# Editing a minibinder against a DinB family protein

The target, a DinB family protein from Terriglobia: MDLTVHFQLLARYNRIANERLYSTCACLNDAEYRKQRPGSFGSIHGLLNHILLGDRRWMGLFEEGQRATPPLGQILYDDFASLRSARVREDARIEAFFSDLDVGFWGRSFPYTNNQGKDYIESAHVACSHLFNHQTHHRGQVHIMLSQAEVAPPALDLHRIINP

The starting binder, 67 residues long: SNIKADFEEMLSIIARLIKRFERKGGGPEELKELIKIITLMVTDFAAQAKTWLEEAKASGETPEEAQ

Predicted structure:
Amino acid sequence: MDLTVHFQLLARYNRIANERLYSTCACLNDAEYRKQRPGSFGSIHGLLNHILLGDRRWMGLFEEGQRATPPLGQILYDDFASLRSARVREDARIEAFFSDLDVGFWGRSFPYTNNQGKDYIESAHVACSHLFNHQTHHRGQVHIMLSQAEVAPPALDLHRIINP
Amino acid sequence: SNIKADFEEMLSIIARLIKRFERKGGGPEELKELIKIITLMVTDFAAQAKTWLEEAKASGETPEEAQ
Repeated sequence: MDLTVHFQLLARYNRIANERLYSTCACLNDAEYRKQRPGSFGSIHGLLNHILLGDRRWMGLFEEGQRATPPLGQILYDDFASLRSARVREDARIEAFFSDLDVGFWGRSFPYTNNQGKDYIESAHVACSHLFNHQTHHRGQVHIMLSQAEVAPPALDLHRIINP
Repeated sequence: SNIKADFEEMLSIIARLIKRFERKGGGPEELKELIKIITLMVTDFAAQAKTWLEEAKASGETPEEAQ
């Protein structure tokens, strides 16, 4: 299995995982959605915005050669419906990107500057691995916060989503 | 949020998905998946637009205009 096929699988998993997570989050009332809890980015609302922010930064770098450096806690969409719409669009964008990718992409490296002004060069395969690893990491934080809000978290096992 | 920019983004993504399907010569399963993804994007965007309309209606109106 080559890298393109592997990341196509991860992109498909990512879309379905987000569909399940957002469908579960849609069951929250607004107070629980915004409730400050221990952990990164304060709330389910904050975490979901942060995941989207991360994706837009990587996809902007891959497709446009530009990576914005907004505050990592920036709220992109305050209301849930707008954020969900943006999530669905970004997942479709990500899946399309890896579906159209030629094998030459894996030889590329991507220079960028982080929020502290430090310069990096990321190989394509590391950057793409982090794109999906970052989402999985923060989806796990949302998953436990759903339990704390007494909402049953969705099943997010990759092998079951890919081969149900 | 900038609803017009988000709408143009959605249309651009849909166009890319259709062109990809045509290039790859997709079969019935790929078509079914394409329709599912497009339907979801449009449905969720409609909910976003509804929220945007409610926010626009709530902002900047005088009491007499709101009556």

The site centered on a target helix bearing Ser85, Val88, Arg89 and Ala92, flanked by loops carrying Tyr77 and Asp79 at one end and Asp100 at the other. Two binder helices lay against it, with Met10 and Ile13 from helix 1 and Met41 from helix 2 gathered around target Arg89.

All structures, and each edit's effect on binding, were computed rather than measured. Every step began from the baseline, the best design up to that point, and edits always refer to the binder.

## Step 1: E33L and T51R

With E33L and T51R, both on helix 2, the modelled interaction got much weaker. Binder Glu33 had formed a salt bridge with target Arg15, while binder Thr51 had rested against target Asp79. The variant had no reliable pose, and neither edit could be blamed alone.

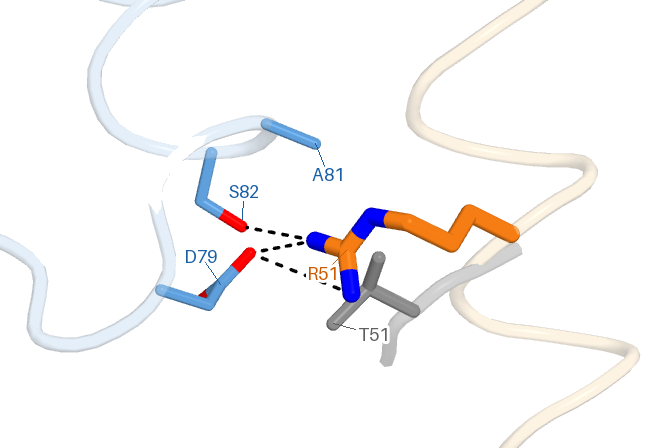
T51R near target Asp79, Ala81 and Ser82, with the old side chain gray, the new one orange and target residues blue. Throughout, dashed lines are the polar contacts of just the one model drawn; a bond that most other predictions lack is treated as absent in the text.

## Step 2: M41R

M41R, on helix 2, was computed to be strongly unfavorable. Methionine had nestled among target Val88, Arg89 and Ala92. No trustworthy pose emerged, but arginine probably brought charge into a spot suited to nonpolar packing.

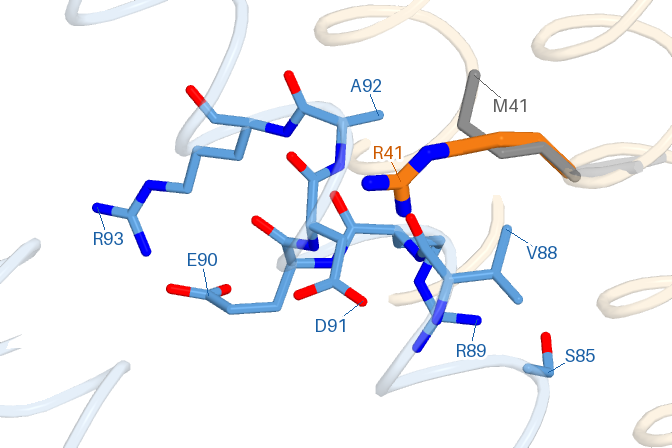
M41R laid onto the earlier pose, among target Val88, Arg89 and Ala92.

## Step 3: E55Q and A56V

E55Q and A56V together strengthened the modelled interaction and entered the baseline. On helix 2, binder Glu55 had placed its negative charge near target Asp79, whereas neutral glutamine merely grazed that residue. Binder position 56 made no lasting contact before or after. Relief of repulsion was the likelier explanation, although the edits were not separated.

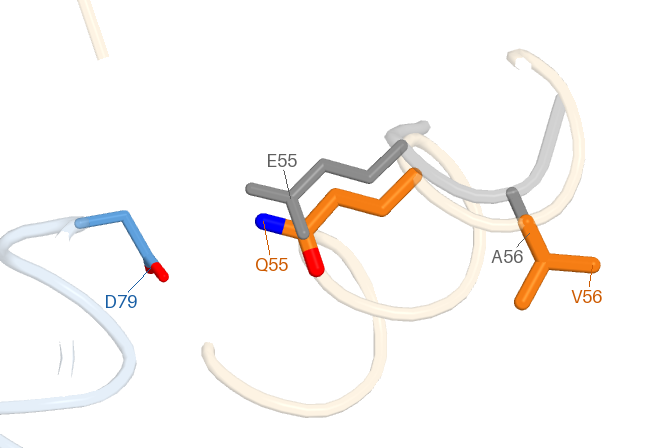
E55Q and A56V, shown with target Asp79.

## Step 4: M10Q

The modelled interaction got weaker with M10Q, on helix 1. Both side chains lay against target Arg89, so the contacts did not explain the loss. Methionine may simply have suited the hydrocarbon portion of that arginine better than a polar amide did.

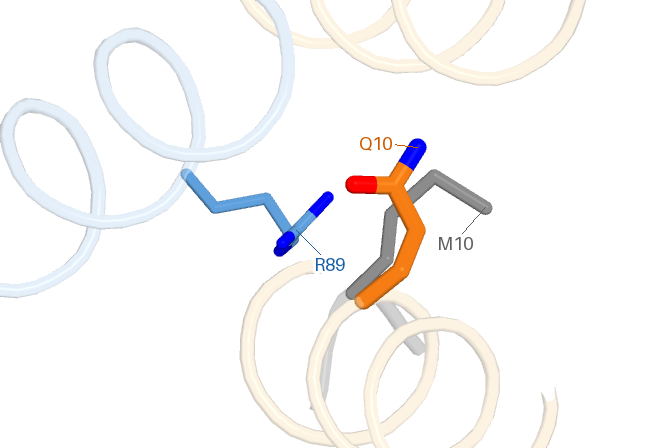
M10Q beside target Arg89.

## Step 5: Q48H and E65A

Pairing Q48H with E65A was computed to be unfavorable. Binder Gln48, on helix 2, had hydrogen-bonded to target Ser85 and Arg89; histidine bonded instead to target Ser82 and added packing against Tyr77. Binder loop position 65 had no steady contact in either form. The lost bonds plausibly outweighed the gains, which included binder Phe45 meeting target Arg89 and binder Thr51 bonding to target Asp79.

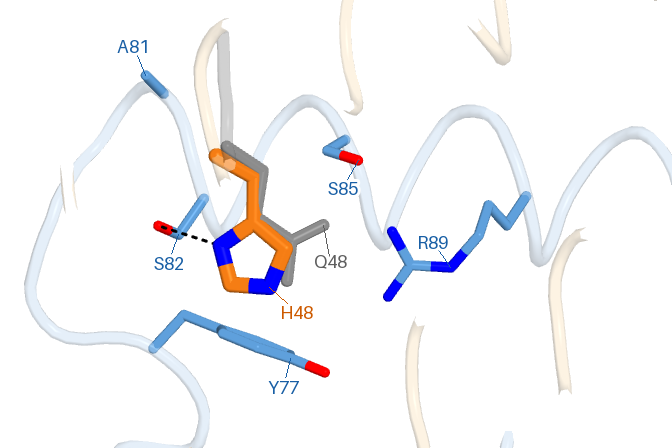
Q48H among target Tyr77, Ser82, Ser85 and Arg89.

## Step 6: E9A and F45S

E9A and F45S left the modelled interaction far weaker, with no dependable pose. Binder Glu9, on helix 1, had formed a salt bridge with target Arg89, and binder Phe45, on helix 2, had brushed target Ser85 and Arg89. Losing either the charge pair or an aromatic ring that perhaps supported the binder's fold could have been responsible.

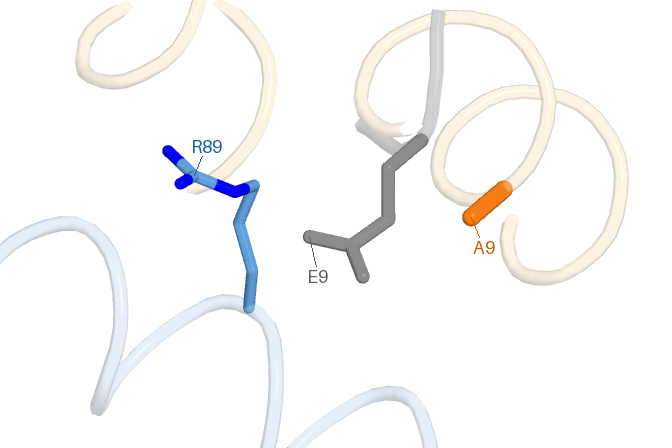
E9A beside target Arg89.

## Step 7: A47Q

A47Q was computed to be about neutral and was not kept. Both side chains at this helix 2 position only skimmed target Ala81. A new hydrogen bond from the backbone of binder Phe45 to target Ser85 brought no evident benefit.

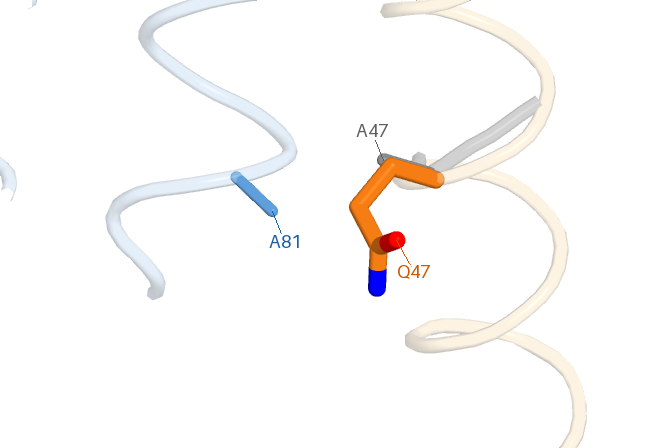
A47Q next to target Ala81.

## Step 8: E9L and R16K

The helix 1 pair E9L and R16K was computed to be highly unfavorable. Binder Glu9 and Arg16 had made salt bridges with target Arg89 and Glu63, respectively. Leucine could not preserve the first, and lysine kept the charge for the second but had less reach. Without a credible pose, their shares of the loss remained unknown.

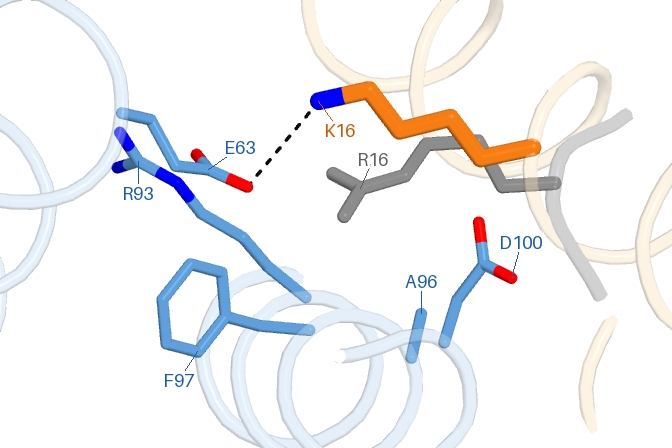
R16K with target Glu63, Arg93 and Ala96.

## Step 9: M41E

M41E made the modelled interaction much weaker, and the binder could not be placed with confidence. An acid might have seemed a good partner for target Arg89, yet both charge signs had now fared badly here. This suggested that methionine's nonpolar fit against target Val88, Ala92 and the stem of Arg89 was what mattered.

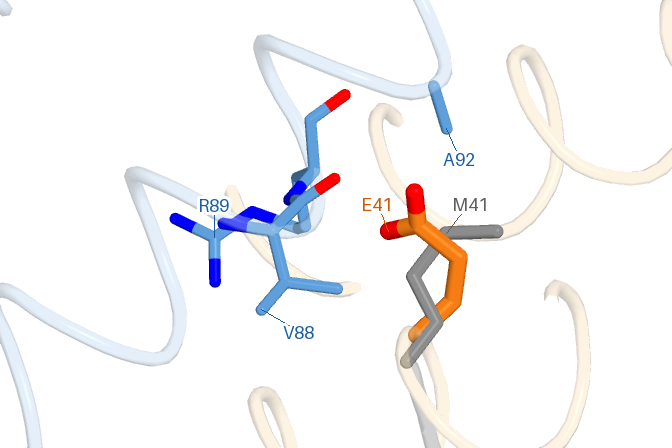
M41E laid onto the earlier pose, beside target Val88, Arg89 and Ala92.

## Step 10: Q48W and A66R

After Q48W and A66R, the modelled interaction got far weaker and no convincing pose remained. Binder Ala66, in a loop, had made no stable contact, so suspicion fell on the tryptophan, though without proof. Its bulky ring was unlikely to reproduce glutamine's hydrogen bonds to target Ser85 and Arg89.

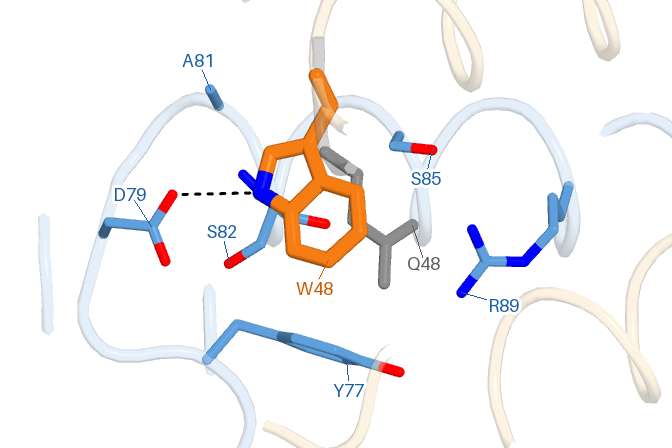
Q48W among target Tyr77, Ser82, Ser85 and Arg89.

## Step 11: R23Y

R23Y, on helix 1, left the modelled interaction essentially unchanged, and the baseline stood. The salt bridge to target Asp100 disappeared, tyrosine found no regular partner, and binder Ser1 lost its packing against target Tyr77. That peripheral bridge apparently contributed little, as is common for charge pairs exposed to water.

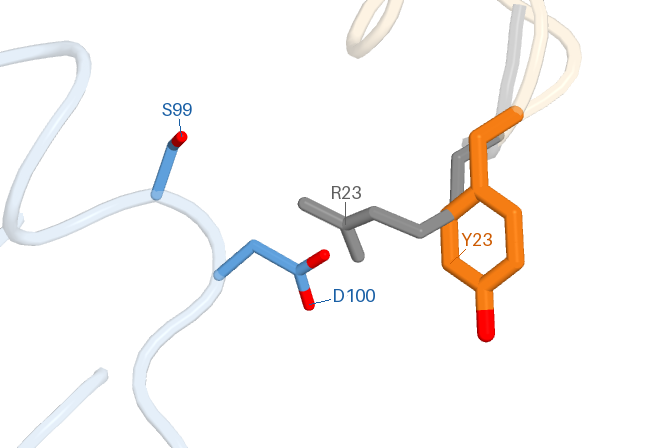
R23Y near target Ser99 and Asp100.

## Step 12: P63G

The computed effect of P63G was negligible, and it was dropped. Neither residue at this binder loop position engaged the target steadily, so any added flexibility probably lay too far from the interface to matter.

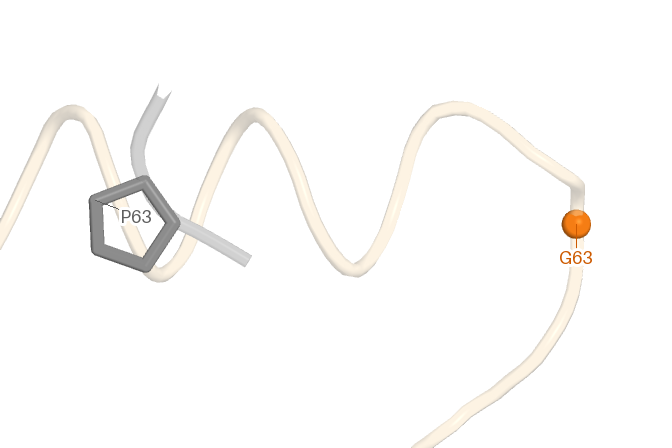
P63G, with the old binder laid onto the new pose and no target residue near enough to draw.

## Step 13: D44A and Q55K

D44A and Q55K, both on helix 2, were computed to be strongly favorable and were carried forward. Binder Lys55 formed a salt bridge with target Asp79, which glutamine had scarcely reached. Binder Asp44 had lain against target Arg84 and Ser85, whereas alanine sat against Ser85 and Val88.

Elsewhere, binder Glu9 added packing against target Arg89, binder Lys24 bonded to the backbone of target Ser99, and binder Leu40 lost contact with target Val88. The new charge pair and the lower cost of burying alanine could both have helped, but neither edit was tested alone.

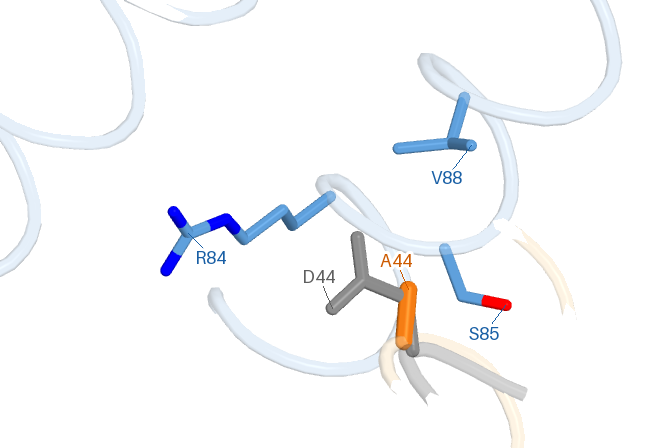
D44A against target Arg84, Ser85 and Val88.

## Step 14: R20N

With R20N, on helix 1, the modelled interaction got stronger, giving a new baseline. Asparagine kept a hydrogen bond to target Ser99, added one to the backbone of target Ala96 and touched Asp100. Binder Arg16 and Leu17 also settled against target Ala96, and binder Arg16 no longer sat close to the like-charged target Arg93. The shorter side chain may have let the helix fit more snugly.

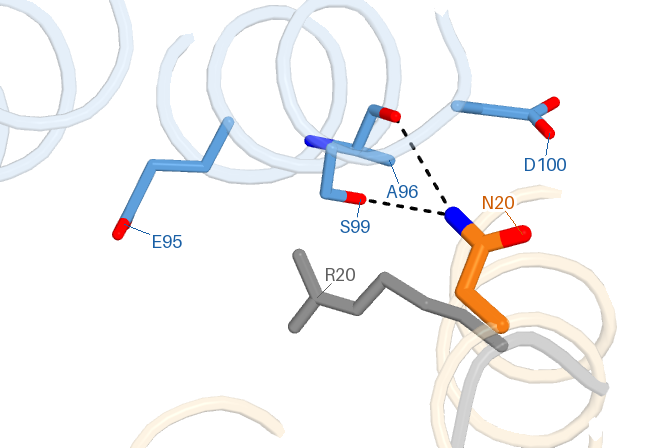
R20N with target Glu95, Ala96, Ser99 and Asp100.

## Step 15: E33S

E33S made little difference to the modelled interaction and was not adopted. The salt bridge with target Arg15 gave way to a glancing contact, so it appeared dispensable. In hindsight, step 1's loss more likely arose from introducing leucine or from T51R than from removing this bridge.

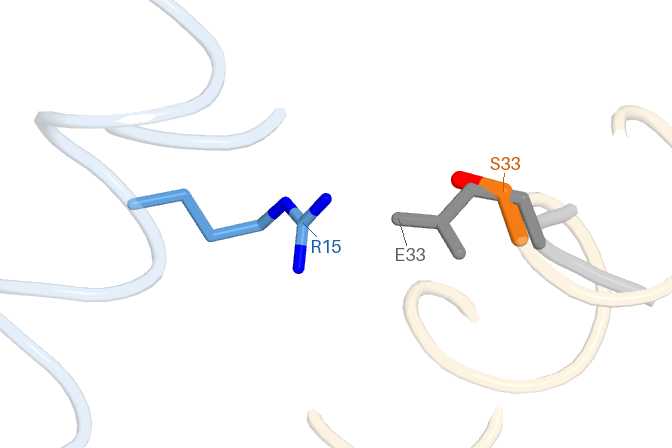
E33S beside target Arg15.

## Step 16: E9P

E9P was computed to be unfavorable. Proline gave up glutamate's salt bridge and packing with target Arg89, and binder Thr51 lost contact with target Asp79. Removing a negative charge near target Glu90 evidently did not compensate. Because proline also disrupts helical hydrogen bonding, the lost bridge may not have been the only cause.

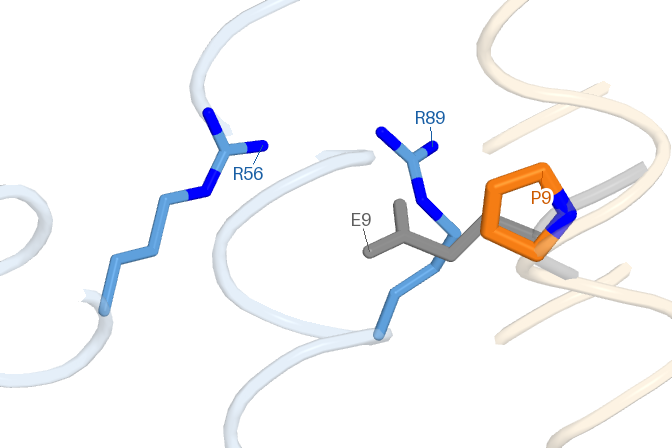
E9P near target Arg56 and Arg89.

## Step 17: L17H and Q48E

The modelled interaction held roughly steady with L17H and Q48E, so neither was kept. Binder His17, on helix 1, retained contact with target Ala96 and bonded to the backbone of Ala92. Binder Glu48 kept the hydrogen bond to target Ser85 and engaged Arg89 through a salt bridge. Binder Glu33 gained a bridge to target Arg12, while binder Asn20 lost its bond to target Ser99.

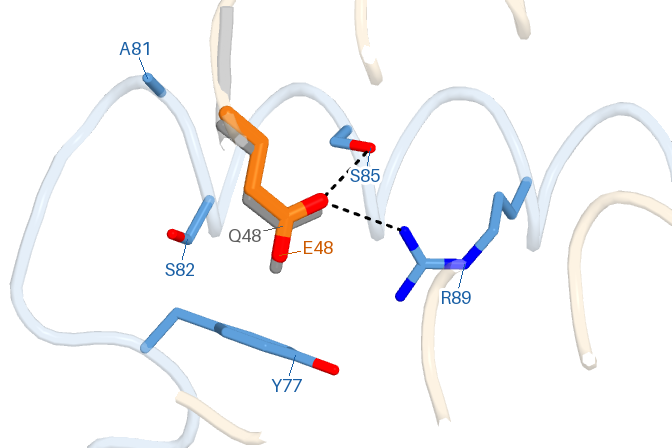
Q48E among target Ser82, Ser85 and Arg89.

## Step 18: L17H

L17H alone was computed to be about neutral, leaving the baseline in place. Histidine again bonded to the backbone of target Ala92 while binder Asn20 lost its bond to target Ser99, perhaps an even trade. Comparison with step 17 implied that Q48E was also roughly neutral, at least alongside L17H.

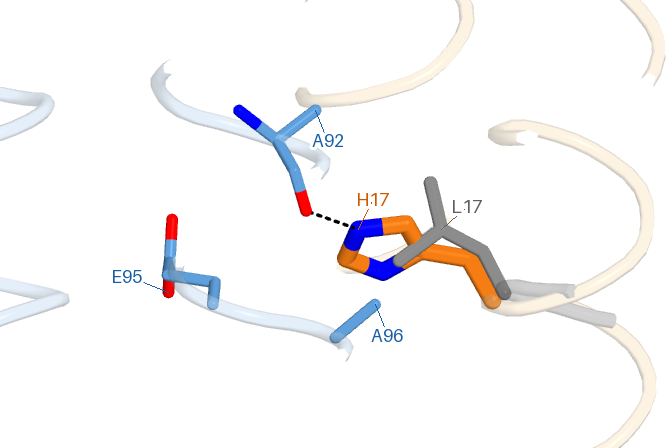
L17H with target Ala92, Glu95 and Ala96.

## The final design and what the target wants

The best design came from step 14: SNIKADFEEMLSIIARLIKNFERKGGGPEELKELIKIITLMVTAFAAQAKTWLEKVKASGETPEEAQ

It differed from the start by R20N, D44A, E55K and A56V. Its modelled interaction was much stronger, and its interface was predicted with confidence.

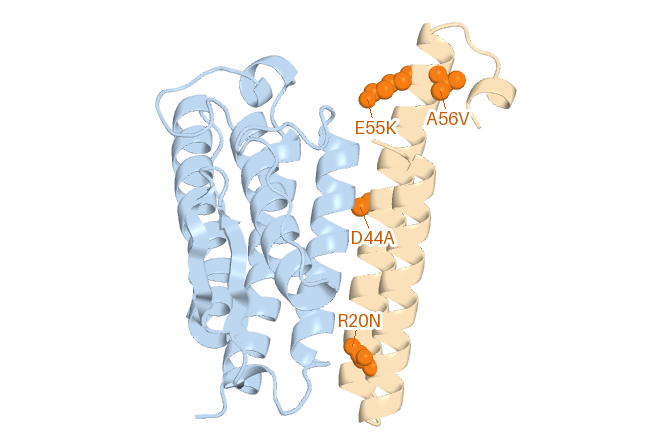
The final complex, with the target pale blue, the binder pale orange and side chains that differ from the start as orange spheres.

The predictions favored a nonpolar center, with binder Met10 and Met41 against the target's Val88, Arg89 and Ala92 patch, joined by the untested binder Ile13. Around it they favored polar partners for target Arg89: glutamate at binder position 9, and glutamine or glutamate at 48, which also reached target Ser85. Asparagine was preferred to arginine at binder position 20. Alanine at 44 and lysine at 55, the latter facing target Asp79, were favored as a pair.

The salt bridges from binder positions 23 and 33 each appeared optional. The predictions argued against charge at binder position 41, glutamine at 10 and proline at 9. Less certainly, because the evidence came from paired edits, they also disfavored aromatic rings at 48 and an acid at 55.